# A nanobody against a helical face of a cytochrome c domain-containing protein

The binder covered a mostly helical surface where leucine, methionine, phenylalanine and proline lay among acidic residues and lysines. That surface belonged to a cytochrome c domain-containing protein from Boreoeutheria, and the sequence used may be just one domain of it. All structures and binding effects here were computed, not measured, and may be mistaken.

Target sequence: MKLPGALLLLGAALLLTSGGDCGICPAIKEEVGLLVGPSVPDYLMFVEKYKKDNATLENAKNLKTCVDNKLTEEDKENVLSLLARIDANKYC

Starting nanobody (VHH): QVQLQESGGGLVQAGGSLRLSCAASGRTISNYLMGWYRQAPGKERELVATIYSAGLIDYADSVRGRFTIARDNAKNTVYLQMNSLNPEDTAVYYCNAKLMDEETFRIYDYWGQGTQVTVSS

Backbone model:
């Protein structure tokens, strides 16, 4: 998966912020789901909850647009499947 | 629990203007993501414009520069000013309000019943 390689690295970095567990912070799981999801407004509304500032929202919109333009539906499903597998392994 | 009622639709000549209103009741809309969608016969509903709680505004490419969304919190109302209308803008226009639950992250969608806009050539 050529393009998802960068997304996998981002996902791994986000997982490492989950407080020392193998688990994934629920807010990060929701963010990734919305980022690869079908709705730009839904993703930006999530981002707005954490940072109510137009520059941040414009950056988030640009990221969401890039994801939507560069990832196929299969790529998006693979990202979510990887996230679920990592989360399930928190009992390692 | 927010209820939305659209108004201002009608028949207009190509090149003309209309202003749609979306009056909200039951809750104040200041913390809601507000938007306008439209659905032409035989087509899927499409996003036209959004105004986020933080004030960011986004438009579909097909309407950018011609349509303006605005929020009036004092009247608990959102507007869509539509200028330079063409027949391709003919559709039922729907107001939408979105709110995210802070604890569960569930997104609640609220829709109006729609108002018809018809642009004659």
């Amino acid at each position: 998966m050529k393009l998802p390689g960068a997304l996998l690295l981002l996902g791994a970095a986000l997982l490492l912020t989950s407080g020392g567990d193998c688990g994934i912070c629920p807010a990060i799981k929701e963010e990734v789901g919305l980022l690869v999801g079908p709705s730009v407004p839904d993703y930006l509304m999530f981002v707005e909850k954490y940072k109510k500032d137009n520059a941040t929202l414009e950056n988030a919109k640009n990221l969401k647009t890039c994801v939507d333009n560069k990832l196929t539906e299969e790529d998006k499903e693979n990202v979510l499947s990887l996230l679920a597998r990592i989360d399930a392994n928190k009992y390692c | 629990q927010v209820q939305l009622q659209e108004s201002g639709g009608g028949l207009v000549q190509a090149g003309g203007s209309l202003r749609l209103s979306c009056a909200a009741s039951g809750r104040t809309i200041s913390n809601y993501l507000m938007g306008w969608y439209r659905q032409a016969p035989g087509k899927e509903r499409e996003l036209v414009a959004t105004i986020y709680s933080a004030g960011l505004i986004d438009y579909a490419d097909s309407v950018r520069g011609r349509f303006t969304i605005a929020r009036d919190n004092a009247k608990n109302t959102v507007y869509l000013q539509m200028n330079s209308l063409n027949p391709e803008d003919t559709a039922v226009y729907y107001c939408n309000a979105k709110l995210m639950d802070e604890e569960t992250f569930r997104i609640y969608d609220y829709w109006g019943q729609g108002t018809q806009v018809t642009v004659s050539s």

Residues are numbered sequentially along each chain, not by an antibody scheme. In the starting model, the nanobody's CDR1 rested on target Pro41 and Met45, CDR2 ran from Pro41 to Lys61, and CDR3 covered Ala27, Glu30, Asp42, Met45 and Phe46. Every swap was made in the binder, and each mutant was compared with the parent sequence, meaning the best design up to that point.

## CDR3 and neighboring loops

Once G55N+E102Y+F105H was in the sequence, predicted affinity was lower, and the parent sequence stayed. Binder Phe105 had rested against target Ala27, Glu30 and Phe46, while binder Gly55 and Glu102 only grazed the target. The mutant could not be placed with confidence, so its contacts were unknown and no single swap could be blamed.

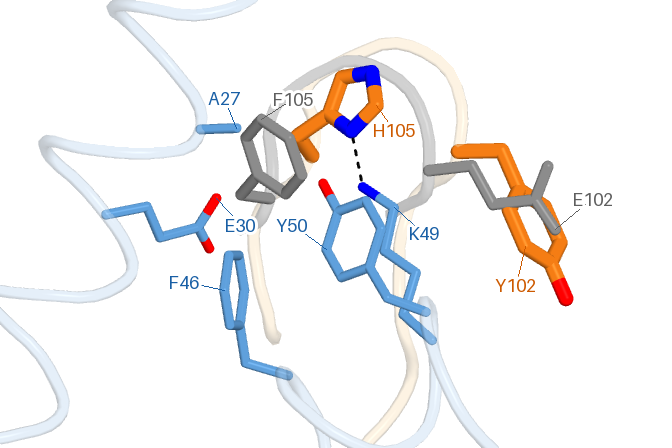
F105H and E102Y near target Ala27, Glu30, Phe46, Lys49 and Tyr50, with old side chains in gray, new ones in orange and target residues in blue. The close-ups each come from a single predicted structure, whose polar contacts are dashed; a bond that most other predictions lack is treated as absent in the text.

Modelled affinity after F105R stood about level with that of the parent sequence, which was retained. The arginine gave up the ring's packing and hydrogen-bonded to target Tyr50 instead. Binder Arg64 also no longer sat near the like charge of target Lys61. These gains may have offset the lost packing.

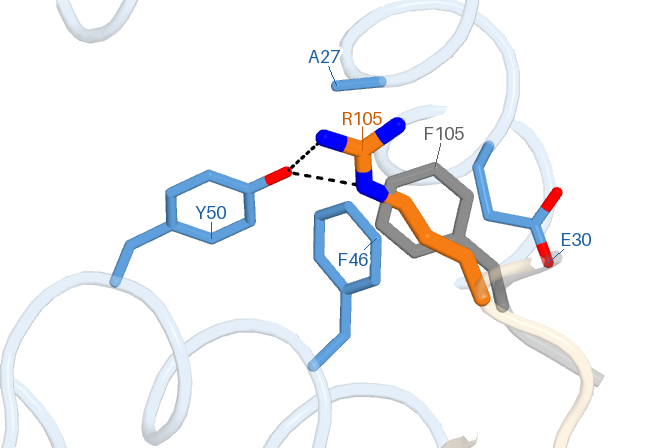
F105R with target Ala27, Glu30, Phe46 and Tyr50.

The L56N+F105T+I107K combination was predicted to be roughly neutral and was not kept. Binder Asn56 held on to target Leu57, lost Glu58 and hydrogen-bonded to Asn54. Binder Thr105 left the phenylalanine's site for target Lys49, to which binder Glu102 gained a backbone hydrogen bond. Like the isoleucine before it, binder Lys107 packed against target Met45, and it turned the contact with Asp42 into a salt bridge. Polar gains again seemed to balance lost packing.

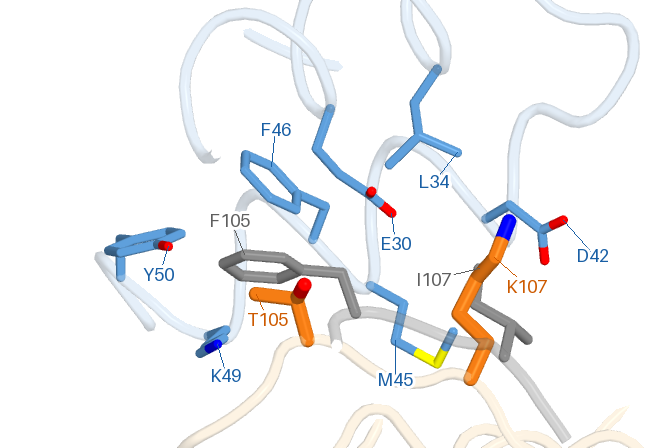
F105T and I107K among target Glu30, Asp42, Met45, Phe46 and Lys49.

L33S+A54V+K98V sent computed binding down, and the mutant was dropped. In the parent sequence, binder Leu33 covered target Pro41 and Met45, binder Ala54 met target Glu48 and Lys52, and binder Lys98 touched target Met45 and formed a salt bridge with Asp42. No reliable pose emerged. Losing the charge pair and shrinking a nonpolar side chain were both plausible costs.

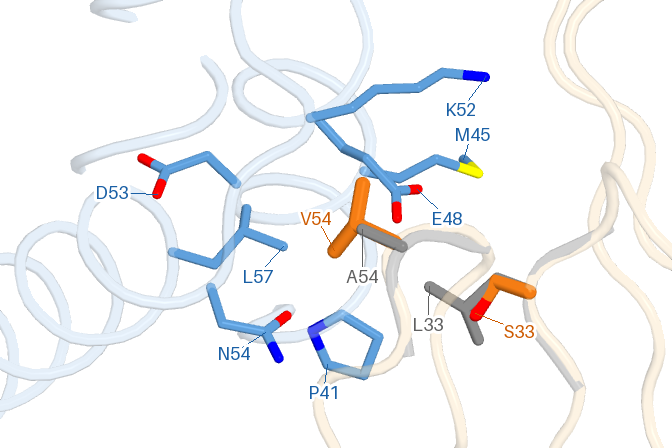
A54V and L33S laid onto the earlier design's pose, near target Pro41, Met45, Glu48 and Lys52.

## CDR2 along the target's Glu48 to Glu58 stretch

With G55S alone, expected affinity was lower, so glycine stayed. Binder Gly55 had only brushed target Glu48 and Asn54, yet the serine mutant had no dependable pose. Glycine allows backbone angles that other residues adopt poorly, and the loop may have needed that freedom. This would also fit the earlier mutant carrying G55N.

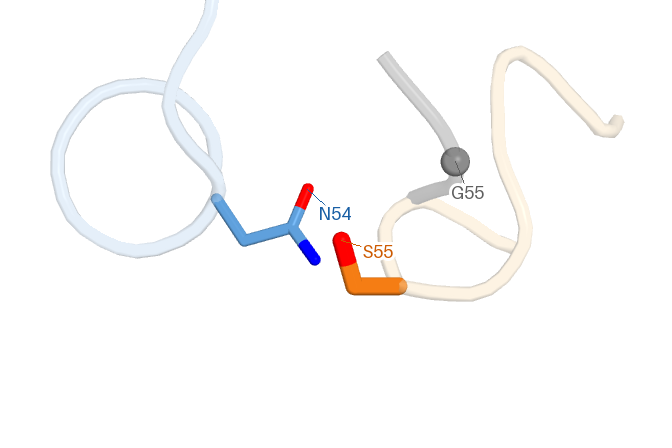
G55S laid onto the earlier design's pose, beside target Asn54.

Predicted affinity after Y52F+L56S+F105R fell below that of the parent sequence, which remained in place. Binder Tyr52 had packed against target Pro41 and Leu44, and binder Leu56 against target Leu57 and Glu58. The mutant's placement was uncertain. Since F105R alone had been neutral, suspicion fell on the missing tyrosine hydroxyl, the shorter side chain at 56, or the combination.

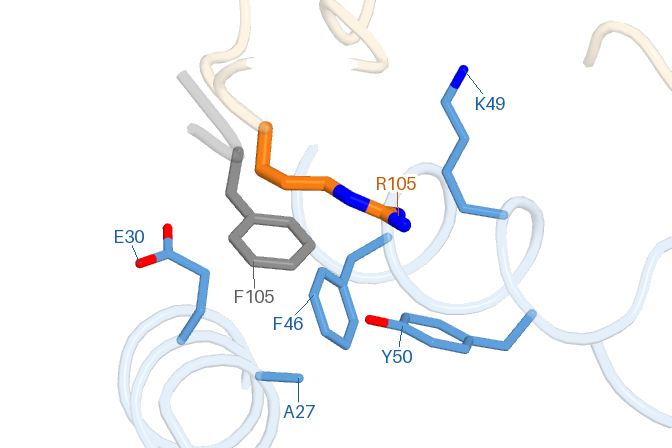
F105R laid onto the earlier design's pose, with target Ala27, Glu30, Phe46 and Tyr50.

The S53Q swap greatly enhanced predicted affinity, and this mutant became the parent sequence. Binder Ser53 had offered only a backbone hydrogen bond to target Glu48. Glutamine kept it, lay against target Glu48 and Lys52, and hydrogen-bonded to Lys52. Its length and neutral amide probably suited these long, oppositely charged side chains. Nearby, binder Tyr52 reached target Leu57, and binder Ala54 traded its packing on target Glu48 for Asp53.

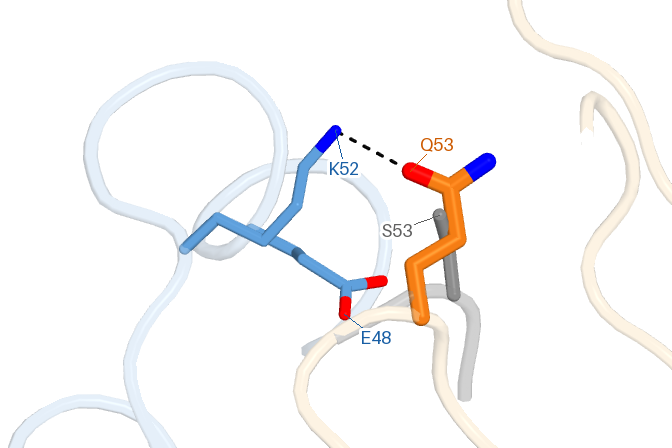
S53Q beside target Glu48 and Lys52.

Q53G on the binder brought modelled binding down, so glutamine was carried forward. The backbone bond to target Glu48 survived, but the packing and the bond to target Lys52 disappeared. As serine and glycine both made the backbone bond, glutamine's advantage appeared to come from its side chain.

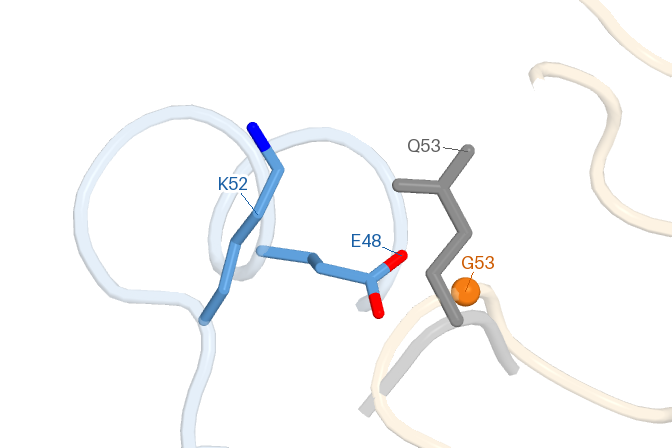
Q53G beside target Glu48 and Lys52.

Once L56Y+L99K+R106P was introduced, computed affinity was higher, and all three swaps entered the parent sequence. Binder Leu56 had packed on target Leu57 and Glu58, with a backbone bond to Asn54. Tyrosine lost that bond but spread across target Leu44, Asn54, Leu57 and Glu58, and hydrogen-bonded to Glu58. A ring with a polar tip suited this mixed patch, although its share of the gain was not isolated.

Binder position 99 still only skimmed target Met45 and position 106 made no lasting contact, though proline could have stiffened CDR3. Binder Glu102 gained a backbone bond to target Lys49. The improvement came even though binder Tyr52 lost target Leu57, and binder Gln53 lost its packing on target Glu48 and its bond to Lys52.

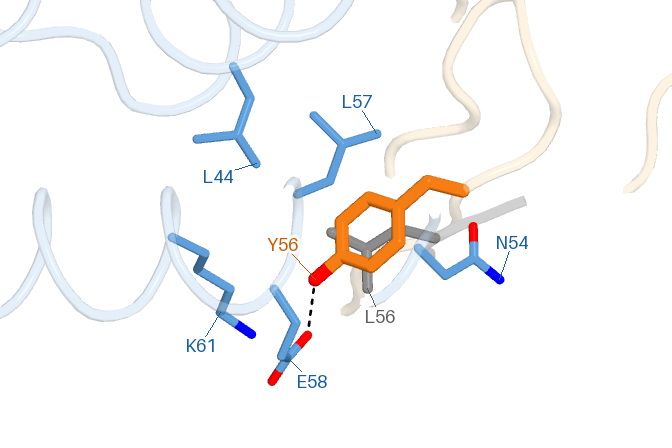
L56Y with target Leu44, Asn54, Leu57, Glu58 and Lys61.

Expected affinity after A54I stood above that of the parent sequence, and the swap was kept. Binder Ala54 had by then been packing only on target Lys52. Isoleucine preserved the backbone bond to target Glu48 and fitted against Glu48, Lys52, Asp53, Asn54 and Leu57, probably filling space that a methyl group left open. Binder Tyr52 regained target Leu57. Target Lys49 acquired a backbone bond with binder Thr104 while losing packing from binder Met100 and Phe105.

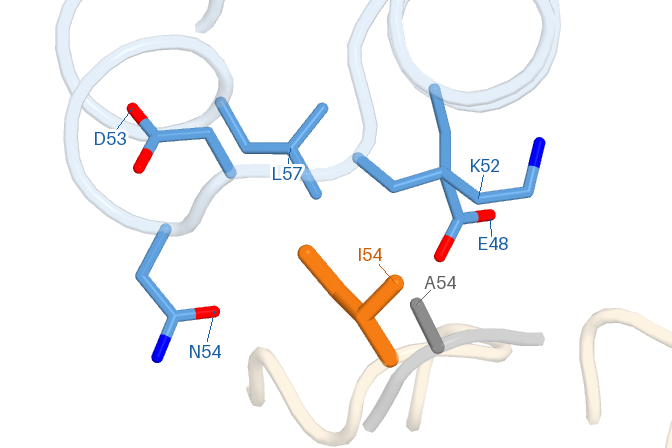
A54I among target Glu48, Lys52, Asp53, Asn54 and Leu57.

## The patch around target Pro41 and Met45, and its rim

The T104N swap was about neutral for predicted affinity, and threonine stayed. Both residues made a backbone hydrogen bond to target Lys49, which likely explained why the side chain mattered little. Binder Met100 resumed packing on that lysine without a clear benefit.

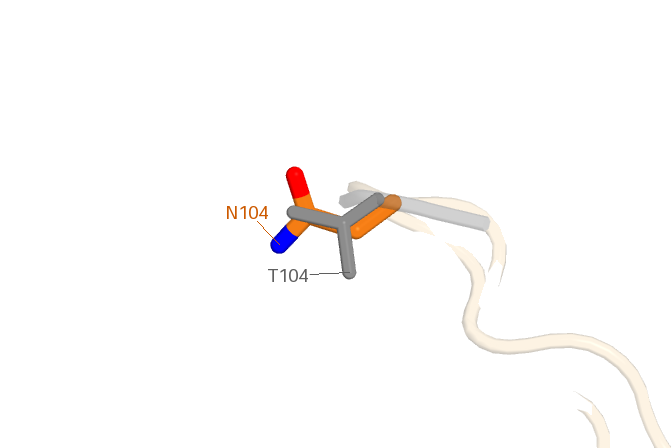
T104N, with no target residue close enough to be drawn.

Y52R+Y56H+D58G took modelled binding far down, and the mutant was discarded without a trustworthy pose. It removed binder Tyr52 from target Pro41, Leu44 and Leu57, replaced binder Tyr56 at target Leu44, Leu57 and Glu58, and eliminated the salt bridge from binder Asp58 to target Lys61. Any of these could have hurt, and arginine looked poorly matched to the nonpolar site.

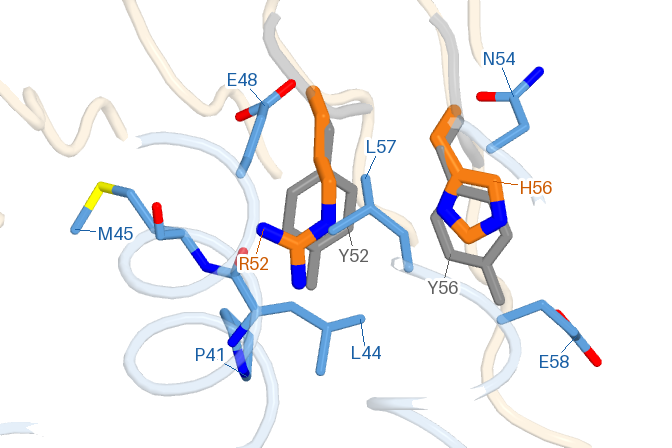
Y52R and Y56H laid onto the earlier design's pose, near target Pro41, Leu44, Leu57 and Glu58.

With L33F+Y52K+T104A in place, predicted affinity was much lower, and the parent sequence stood. Again no pose was convincing. The mutant put a charge where binder Tyr52 had met nonpolar target residues, and a ring where binder Leu33 had met target Pro41 and Met45. Binder Thr104 had bonded to target Lys49 through the backbone, making it a less likely cause.

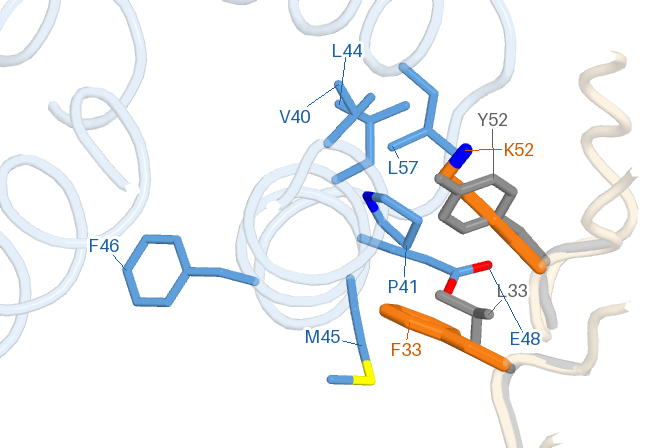
Y52K and L33F laid onto the earlier design's pose, near target Pro41, Leu44, Met45 and Leu57.

Computed affinity after Y52R+I54S+F105Y lay far below that of the parent sequence, and none of the swaps was kept. Besides losing binder Tyr52, the mutant shortened the well-packed binder Ile54 and added a hydroxyl to binder Phe105, which had covered target Pro26, Ala27, Glu30 and Phe46. Its pose was unresolved, leaving the cause open, though every mutant with a positive charge at 52 had now fared badly.

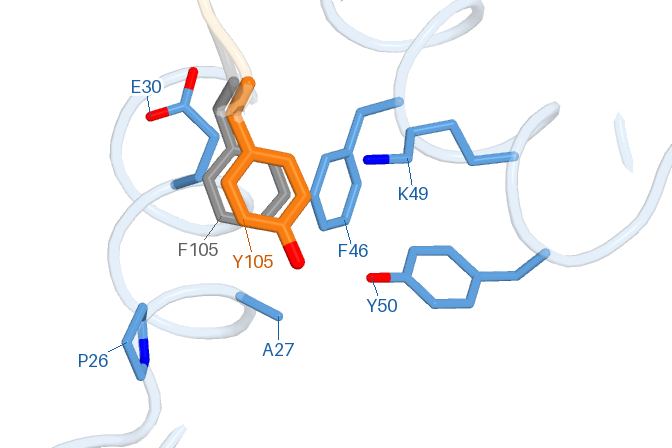
F105Y with target Pro26, Ala27, Glu30 and Phe46.

The Y52W swap sharply reduced expected affinity, so tyrosine stayed. Tryptophan kept the contacts with target Pro41, Leu44 and Leu57 and added Met45 and Glu48, so the contacts did not explain the loss. Together with the phenylalanine, arginine and lysine mutants, it suggested a site particular about shape and chemistry.

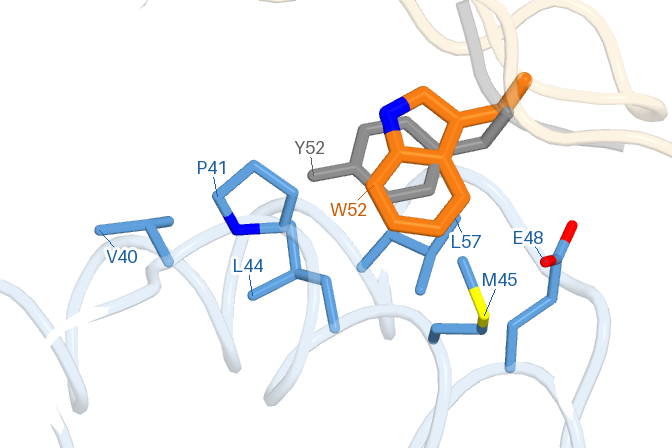
Y52W among target Pro41, Leu44, Met45, Glu48 and Leu57.

I54T+D101E+I107N left predicted binding far down and was set aside. Binder Thr54 added hydrogen bonds to target Glu48 and Asn54 but no longer packed on Asp53 or Asn54. Binder Glu101 lacked the backbone bond that aspartate had made to target Lys49, and binder Asn107 kept target Met45 but lost Asp42. Binder Thr104 also released target Lys49, while binder Phe105 left target Pro26 and Ala27 and picked up Leu34. The new bonds apparently could not make up for thinner packing and a disturbed CDR3.

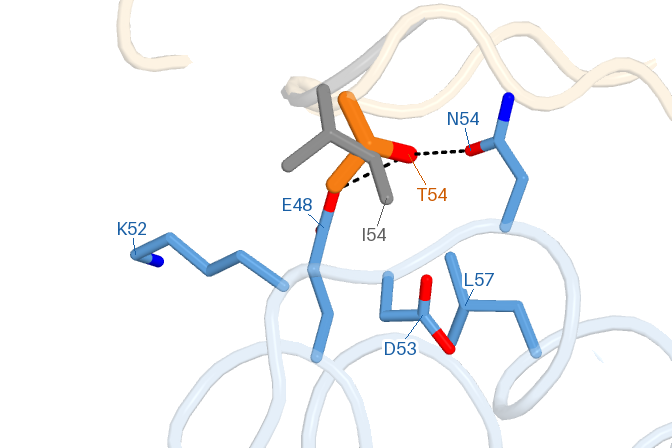
I54T among target Glu48, Lys52, Asp53, Asn54 and Leu57.

Once L33F was made on its own, modelled affinity was much lower, and leucine was retained. The ring touched target Met45 but not Pro41. Binder Tyr52 came into contact with target Met45, and binder Thr104 lost its bond to target Lys49. The extra bulk may have crowded the middle of the interface.

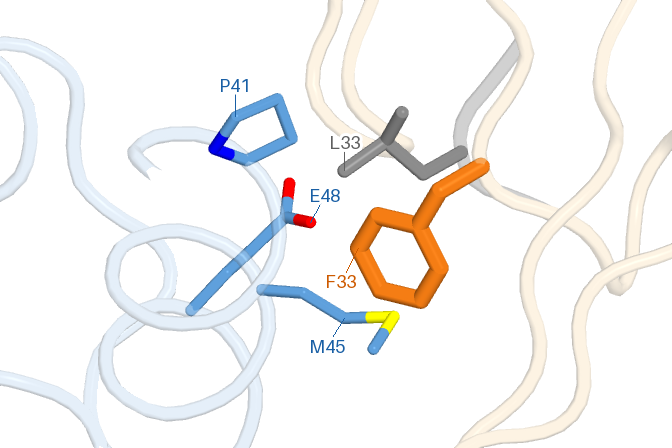
L33F near target Pro41, Met45 and Glu48.

Predicted affinity after L33V+I57T+D109S stood above that of the parent sequence, and this mutant replaced it. Binder Val33 also touched target Met45 without Pro41, so losing the proline contact was unlikely to explain the phenylalanine result by itself. Size seemed the better explanation. Binder positions 57 and 109 had no stable target contact before or after, and binder Met100 regained target Lys49. The contacts did not clearly account for the gain, and no one swap could be credited.

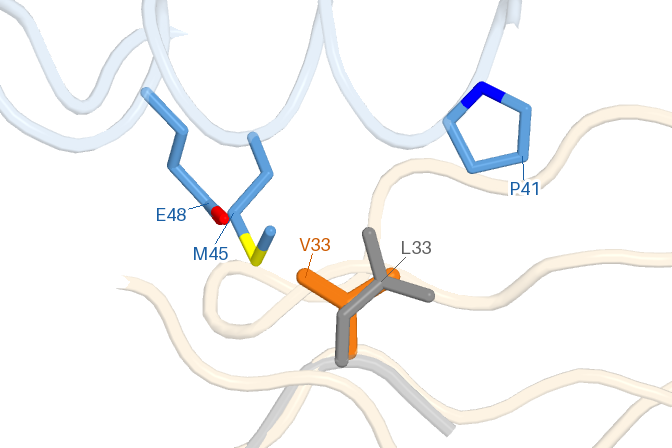
L33V near target Pro41, Met45 and Glu48.

The Y56M+K99L+I107D combination strongly reduced computed affinity and was not adopted. Binder Met56 still packed on target Leu57 and Glu58 but lost Leu44 and the hydrogen bond to Glu58. Binder position 99 stayed marginal. Binder Asp107 lost the isoleucine's hold on target Asp42 and Met45, plausibly through repulsion from Asp42. Elsewhere, binder Gln53 shifted its packing from target Glu48 to Lys52, binder Thr104 lost target Lys49, and binder Phe105 lost target Pro26.

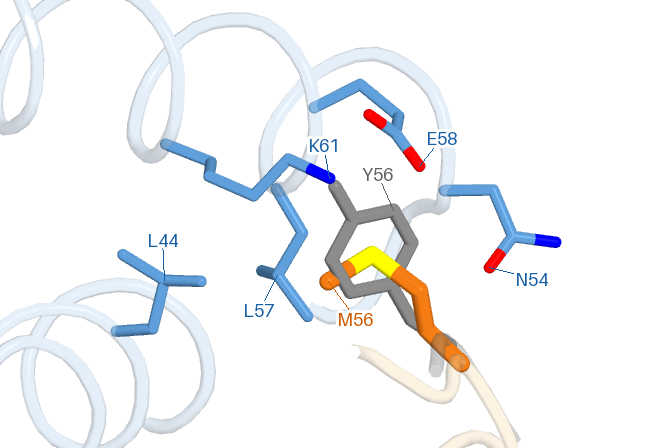
Y56M with target Leu44, Asn54, Leu57 and Glu58.

## The whole interface

The best design carried L33V+S53Q+A54I+L56Y+I57T+L99K+R106P+D109S. It had a confidently modelled interface and was predicted to bind far better than the starting nanobody.

Final sequence: QVQLQESGGGLVQAGGSLRLSCAASGRTISNYVMGWYRQAPGKERELVATIYQIGYTDYADSVRGRFTIARDNAKNTVYLQMNSLNPEDTAVYYCNAKKMDEETFPIYSYWGQGTQVTVSS

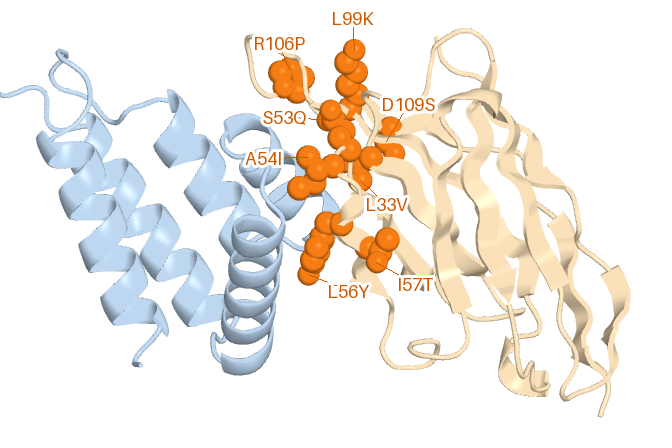
The final complex, with the target in pale blue, the binder in pale orange and the side chains that differ from the start as orange spheres.

The predictions favored a binder whose CDR2 carried much of the interface. The clearest gains came from glutamine at 53, beside target Glu48 and Lys52, and isoleucine at 54, spanning target Glu48 to Leu57. Tyrosine at 52, over target Pro41, Leu44 and Leu57, and glycine at 55 were best left alone. Tyrosine at 56 suited target Leu44, Leu57 and Glu58, though it was only tested alongside other swaps.

Around target Met45, the models preferred a modest aliphatic residue at binder position 33, and isoleucine or possibly lysine at 107. The best design also kept binder Met100 on target Met45 and Phe46, and salt bridges from binder Lys98 to target Asp42 and binder Asp58 to target Lys61, none of them tested singly. Binder positions 104 and 105 tolerated some polar replacements.

The predictions argued against extra bulk at binder positions 33 and 52, a side chain at 55, and trimming the side chain at 53. With less certainty, because the swaps came in groups, they also disfavored a positive charge at 52, a small polar residue at 54, and an acid at 107 facing target Asp42.